# A minibinder against an Lrp/AsnC family transcriptional regulator

The binder covers a largely hydrophobic β-sheet surface and neighboring loops on an Lrp/AsnC family transcriptional regulator from Candidatus Bathyarchaeota. In the 71-residue starting design, helices lie across the sheet while a short strand pairs with its edge.

Target sequence: MPIAFVLINAEIGSEGEVLQALRDIEGIEEAYSVYGVYDIVAKVKAESMDKLKDIVTWRIRRLNKVRSTLTMIVIEEMQR

Starting binder: HRESTASVVLRFLREVAAESGGDLEIDPEPSTPAMRRLVLEFLRELEEGAPEAPADVRRMVREMTRKVEAQ

Predicted structure:
């Protein structure tokens, strides 16, 4: 199954709200409040690459309190 | 007890390396100097946390850094 790691910066003071909203999105396997350059790290899994990109683009990036994201998509080696 | 951004990501990358390996792509790519600096700062944190990580994980981080620097 396709996997991505989404690193999220939220509006100041909104990390808890963003984390709650992420947990309501289908495909968010794990999400953690973190410290450092980003505020939240989410592990996203989906049935296809198209679904994975839909979650990142339309569910996560459209969250009102999300300021920016960095998405790291796992690209498996070609087996065929 | 919050973990750092780097600590969580390294744990996830170790899981990926153990299961299948592969490469990483950044999507979307940073488009402003400020965003690019943020991404590079994070990648530097990740490299500093990686000395105890498996070679595959360290390679993933270095390749990703190289891709961002080439933009």
């Amino acid at each position: 199954m396709p996997i991505a790691f989404v690193l999220i910066n939220a509006e100041i003071g909104s990390e808890g709200e963003v984390l709650q909203a992420l947990r309501d999105i289908e495909g968010i396997e794990e999400a953690y409040s973190v410290y450092g350059v980003y505020d939240i790290v989410a592990k996203v899994k989906a049935e296809s690459m198209d679904k994975l990109k839909d979650i990142v683009t339309w569910r996560i990036r459209r969250l009102n309190k999300v300021r920016s994201t960095l998405t790291m998509i796992v690209i498996e080696e070609m087996q065929r | 007890h919050r973990e750092s951004t780097a600590s969580v990501v390294l744990r996830f990358l170790r899981e990926v390396a153990a299961e299948s390996g592969g490469d990483l792509e950044i999507d979307p790519e940073p488009s402003t100097p400020a965003m690019r600096r943020l991404v590079l700062e994070f990648l530097r944190e990740l490299e500093e946390g990686a000395p105890e990580a498996p070679a595959d994980v360290r390679r993933m981080v270095r390749e990703m850094t190289r891709k961002v620097e080439a933009q």

All structures and effects on binding are computed predictions, not measurements. Substitutions are in the binder, and each mutant is compared with the parent, the best design so far.

## S20P, G22A and L24Y

S20P, G22A and L24Y leave predicted binding about unchanged, and the parent stays. Tyr24, on the binder's strand, rests on target Val74 as leucine does, so the larger ring finds no new partner. The two loop positions only graze the target before and after.

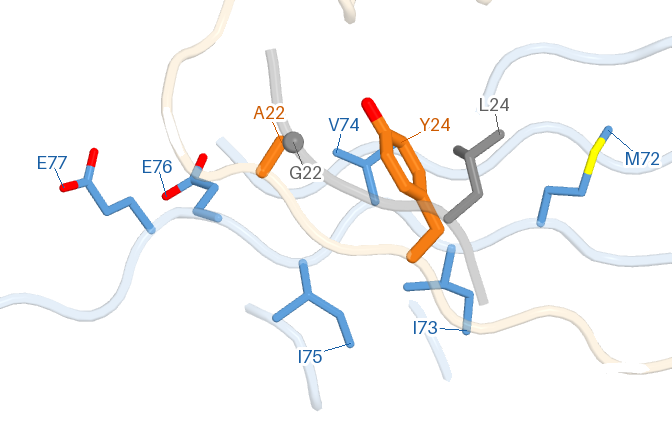
L24Y and G22A near target Val74, Ile75 and Glu76, with old side chains gray, new ones orange and target residues blue. The close-ups each come from a single predicted structure, whose polar contacts are dashed; only those that persist from model to model count as bonds in the text.

## E25Y and E41A

The E25Y, E41A mutant comes out level in the prediction and is not kept. Tyr25 preserves the backbone hydrogen bond to target Ile73 and the packing on Ile75. Ala41, in the second helix, gives up contact with target Val37, apparently at little cost.

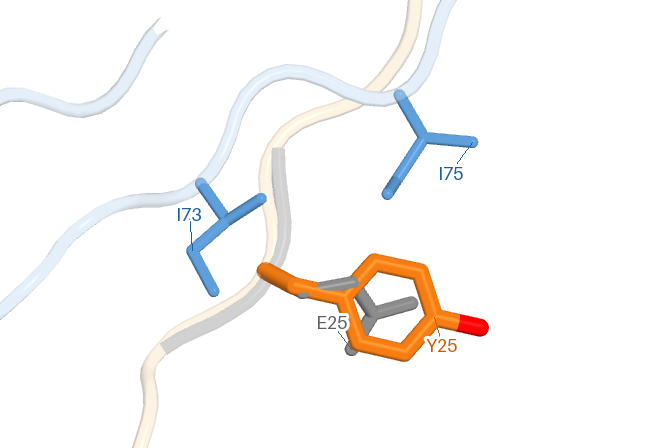
E25Y beside target Ile73 and Ile75.

## L13E, E15D and M35I

L13E, E15D and M35I are predicted to weaken binding sharply. The mutant has no reliable placement on the target and is dropped. In the parent's first helix, Leu13 lies against target Phe5 and Glu15 forms a salt bridge with target Lys43, while loop residue Met35 has no lasting contact. Burying a charge against Phe5 is a plausible cause, though it is not tested alone.

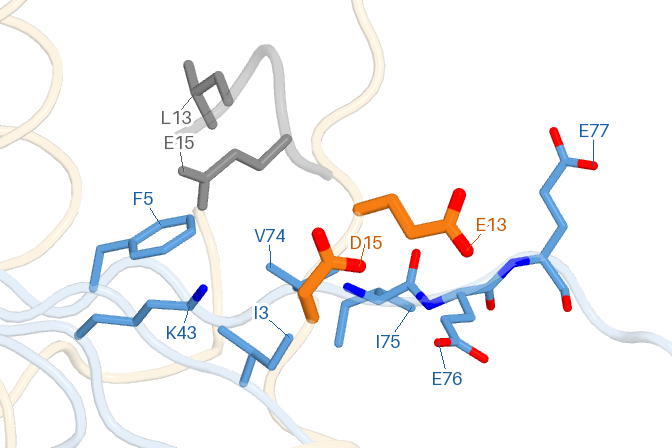
E15D and L13E overlaid on the parent's pose, near target Phe5 and Lys43.

## S4R, F12S and E25Q

With S4R, F12S and E25Q, the mutant falls far behind in the prediction and is discarded. Its position on the target is uncertain. The parent's Phe12 spans target Phe5, Glu30, Tyr32, Val41 and Lys43, and a small, polar serine would probably leave that patch uncovered. The changes at Ser4, against target Tyr35, and Glu25, on the strand, may also contribute.

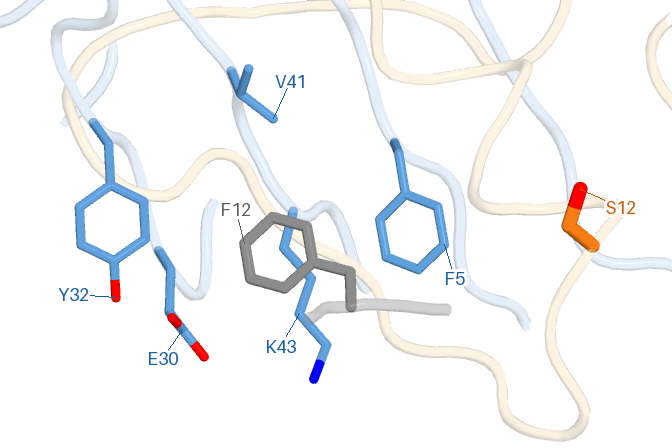
F12S overlaid on the parent's pose, with target Phe5, Tyr32 and Val41.

## E25Y, I26S and E45L

Combining E25Y, I26S and E45L is predicted to diminish binding greatly, so the parent stands. No dependable bound structure emerges. E25Y is tolerated earlier and Glu45 only brushes target Val37, so suspicion falls on I26S, which removes a hydrophobic side chain from target Leu70.

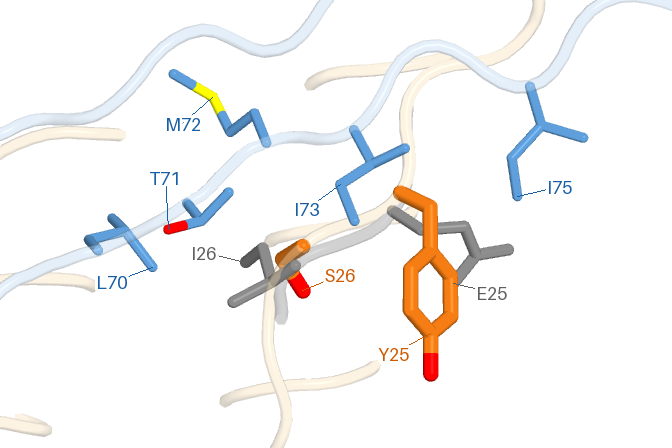
E25Y and I26S near target Leu70, Ile73 and Ile75.

## F12M, L13D and E41Q

The F12M, L13D, E41Q mutant comes out far behind in the prediction and is set aside. It does not settle convincingly on the target. Methionine remains hydrophobic and position 41 tolerates alanine, making Asp13 the likeliest cause: it again puts a carboxylate where leucine meets target Phe5.

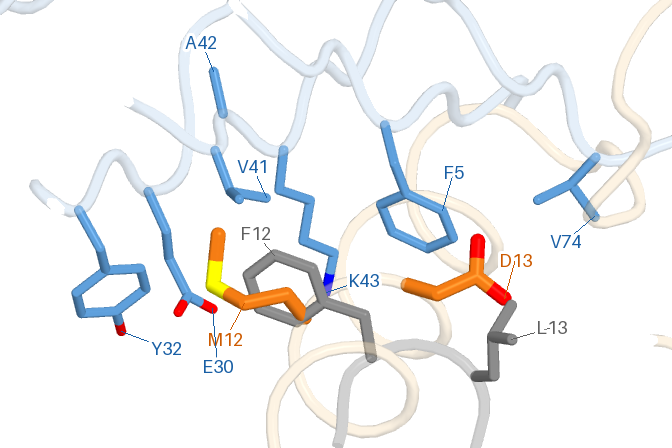
F12M and L13D overlaid on the parent's pose, near target Phe5, Tyr32 and Val41.

## S4A and F42N

S4A and F42N are predicted to weaken binding and are not retained. Ala4 keeps serine's contact with target Tyr35. In the second helix, Phe42 packs against target Leu7, Tyr38 and Met72, whereas Asn42 reaches only Val37. A short amide seems a poor replacement for a ring in this nonpolar site.

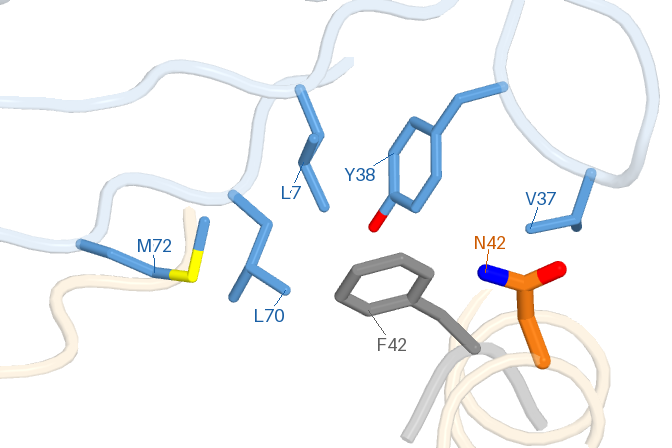
F42N among target Leu7, Val37, Tyr38 and Met72.

## E15Q and D23K

Predicted binding holds steady with E15Q and D23K, and the parent remains. Gln15 removes both a repulsion from target Glu30 and the salt bridge to Lys43, effects that may cancel. Lys23 keeps the backbone bond to target Ile75 and adds contact with Glu77, without evident benefit.

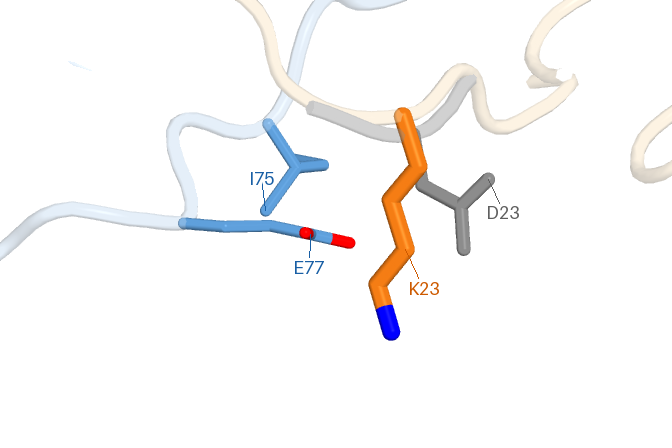
D23K beside target Ile75 and Glu77.

## F12L, M35R and M64L

F12L, M35R and M64L are predicted to strengthen binding, and this mutant becomes the parent. Leu12 keeps only target Phe5 among phenylalanine's partners, so the ring is evidently dispensable. Arg35 adds a hydrogen bond to the backbone of target Thr69, and Leu64, in the third helix, stays on target Met72. Binder Asp27 and Glu29 gain salt bridges to target Arg61, while binder Glu15 loses its bridge. The new polar contacts may explain the gain, but no substitution is isolated.

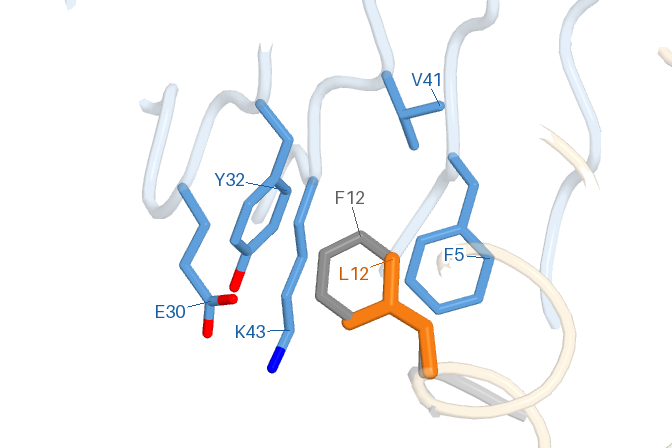
F12L with target Phe5, Glu30, Tyr32, Val41 and Lys43.

## T5S, V16Y and I26V

The T5S, V16Y, I26V mutant comes out behind in the prediction and goes no further. At the start of the first helix, Ser5 keeps the backbone pairing with target Tyr35 but loses threonine's other hydrogen bonds and trades Leu7 and Tyr38 for Val34. Tyr16 stays on target Phe5, leaves Val74, reaches Ile3 and hydrogen-bonds to Lys43. Val26 still touches target Leu70. These contacts do not single out a cause.

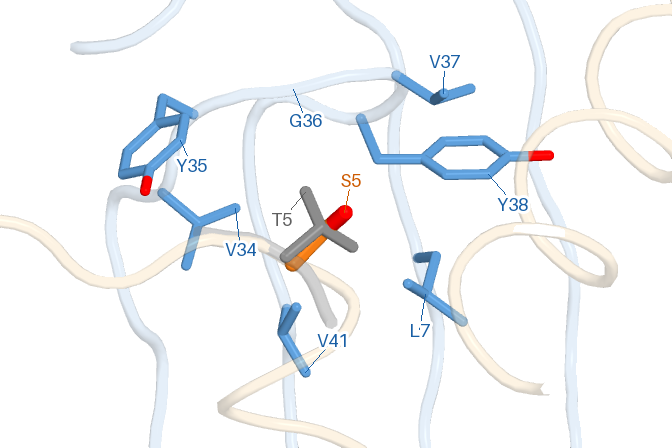
T5S near target Leu7, Val34, Tyr35 and Tyr38.

## L13P and D23E

L13P and D23E are predicted to diminish binding severely and are left behind. The mutant has no trustworthy bound arrangement. Proline probably disrupts the first helix where Leu13 meets target Phe5. Glu23 seems the milder change, since this position bonds to target Ile75 through its backbone and tolerates lysine.

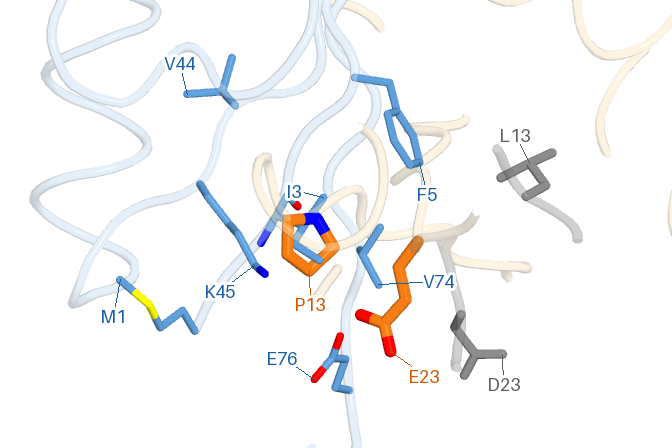
D23E and L13P overlaid on the parent's pose, near target Phe5, Val74 and Glu76.

## T5A, D27Q and P28I

With T5A, D27Q and P28I, the mutant comes out ahead in the prediction and replaces the parent. The binder's strand slips two residues along the target's edge: Gln27 pairs with target Ile73 instead of Thr71, Glu25 with Ile75, and Asp23 with Glu77. Position 27 loses its salt bridge to target Arg61, but Ile28 packs on target Leu70 and Met72, where proline only skims Arg61. This added hydrophobic cover may drive the gain. Ala5 sheds the same contacts as Ser5, suggesting that threonine is not essential.

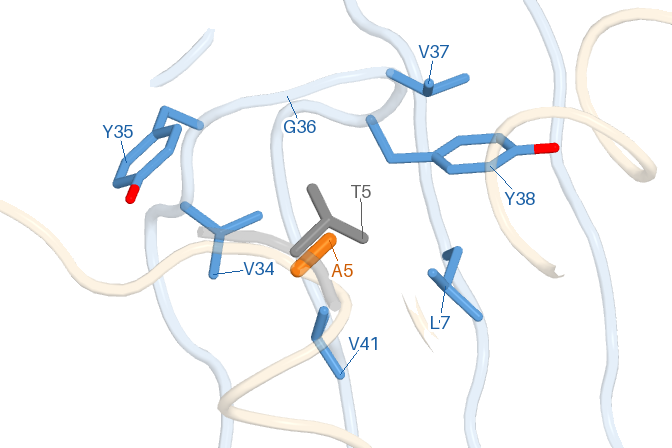
T5A near target Leu7, Val34, Tyr35 and Tyr38.

## R2Y, S20V and G22V

R2Y, S20V and G22V make little difference to predicted binding, so the parent stays. Near the binder's N-terminus, Tyr2 exchanges a hydrogen bond to target Ser33 for added packing on Tyr35. Val20 loses serine's bond to target Glu76, and Val22 makes only glancing contact. Binder Asp23 and Glu25 return to their earlier backbone partners, suggesting that this end of the pairing can shift at little cost.

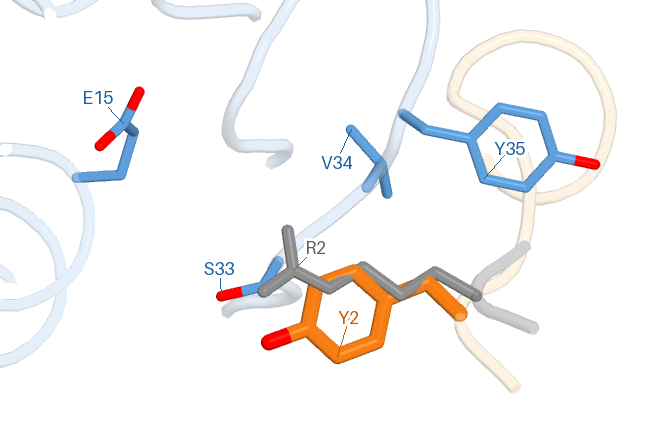
R2Y beside target Ser33, Val34 and Tyr35.

## R2Q, G21R and Q27I

The prediction puts R2Q, G21R and Q27I on a par with the parent, and they are not adopted. Gln2 still hydrogen-bonds to target Ser33, and Arg21 adds a backbone bond to target Glu76. Ile27 matches glutamine's contacts with target Ile73 and Ile75, as might be expected where the backbone does much of the work.

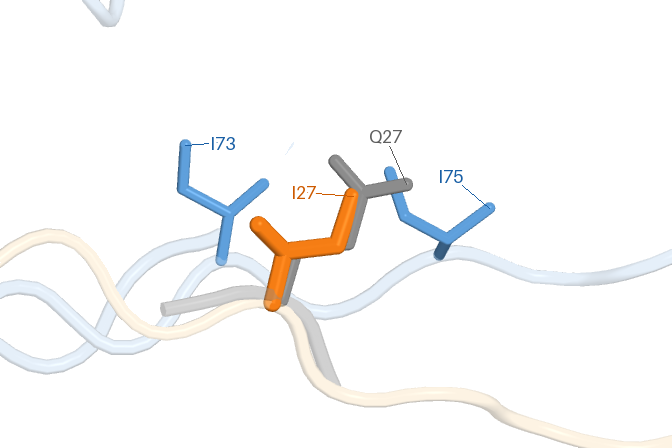
Q27I beside target Ile73 and Ile75.

## S4K, L24V and L64V

S4K, L24V and L64V have no clear effect on predicted binding, leaving the parent in place. Lys4 still lies on target Tyr35, while Val64 loses an already faint contact with target Met72. The shorter Val24 largely withdraws from target Val74 and Glu76, but binder Ile26 now packs on Val74 and may compensate.

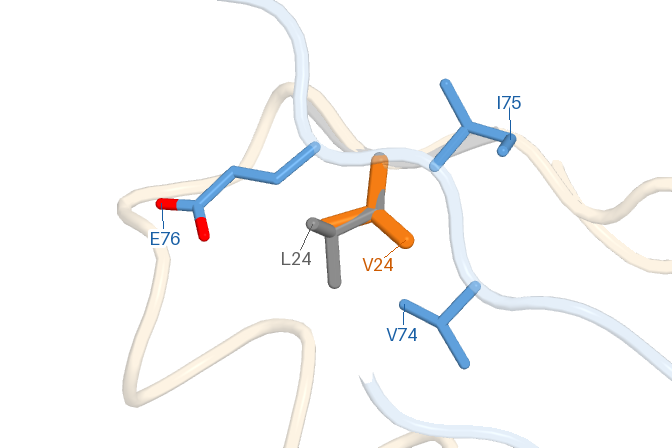
L24V near target Val74, Ile75 and Glu76.

## G22S and E29W

G22S and E29W are predicted to boost binding, and both are kept. Just past the binder's strand, Trp29 gives up glutamate's salt bridge to target Arg61 to pack against target Lys53, Val56, Thr71 and Ile73, and adds a backbone bond to Thr71. The broad indole probably suits this groove between helix and strand. Ser22 touches the target only lightly, so tryptophan is the likelier contributor, though it is not tested alone.

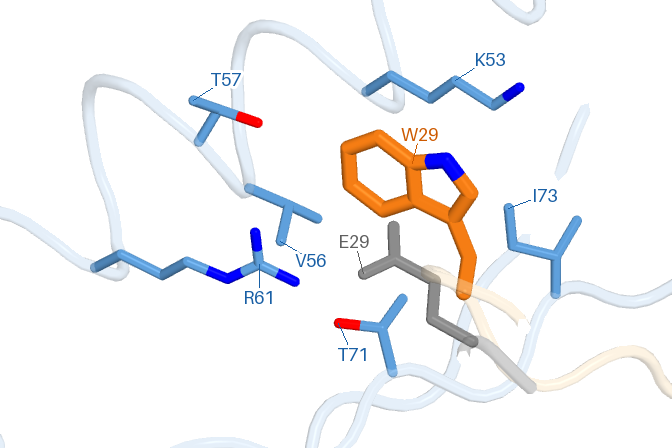
E29W among target Lys53, Val56, Arg61, Thr71 and Ile73.

## What the target wants from a binder

The best design carries T5A, F12L, G22S, D27Q, P28I, E29W, M35R and M64L. It comes out far ahead of the start in the prediction, with a confidently modelled interface.

Final binder: HRESAASVVLRLLREVAAESGSDLEIQIWPSTPARRRLVLEFLRELEEGAPEAPADVRRMVRELTRKVEAQ

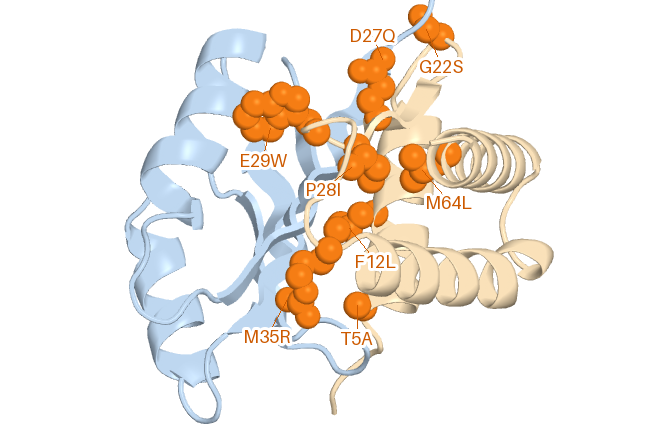
The final complex, with the target pale blue, the binder pale orange and side chains that differ from the start as orange spheres.

The predictions favor hydrophobic cover across the sheet. Binder Val8 and Val9 cover target Val41, while Leu12, Leu13 and Val16 surround target Phe5. A large nonpolar residue at binder position 42 suits target Leu7 and Tyr38, and isoleucines at 26 and 28 suit target Leu70, Met72 and Val74. Tryptophan at 29 fits beside target Val56 and Ile73.

Backbone hydrogen bonds secure the edges, joining binder positions 3 and 5 to target Tyr35, and positions 23, 25, 27 and 29 to the target's edge. Side chains at binder positions 4, 23, 25 and 27 can vary, and the salt bridges to target Lys43 and Arg61 appear expendable.

The predictions disfavor acidic residues or proline at binder position 13, and small polar residues at 12, 26 and 42, although each of these is seen only alongside other substitutions.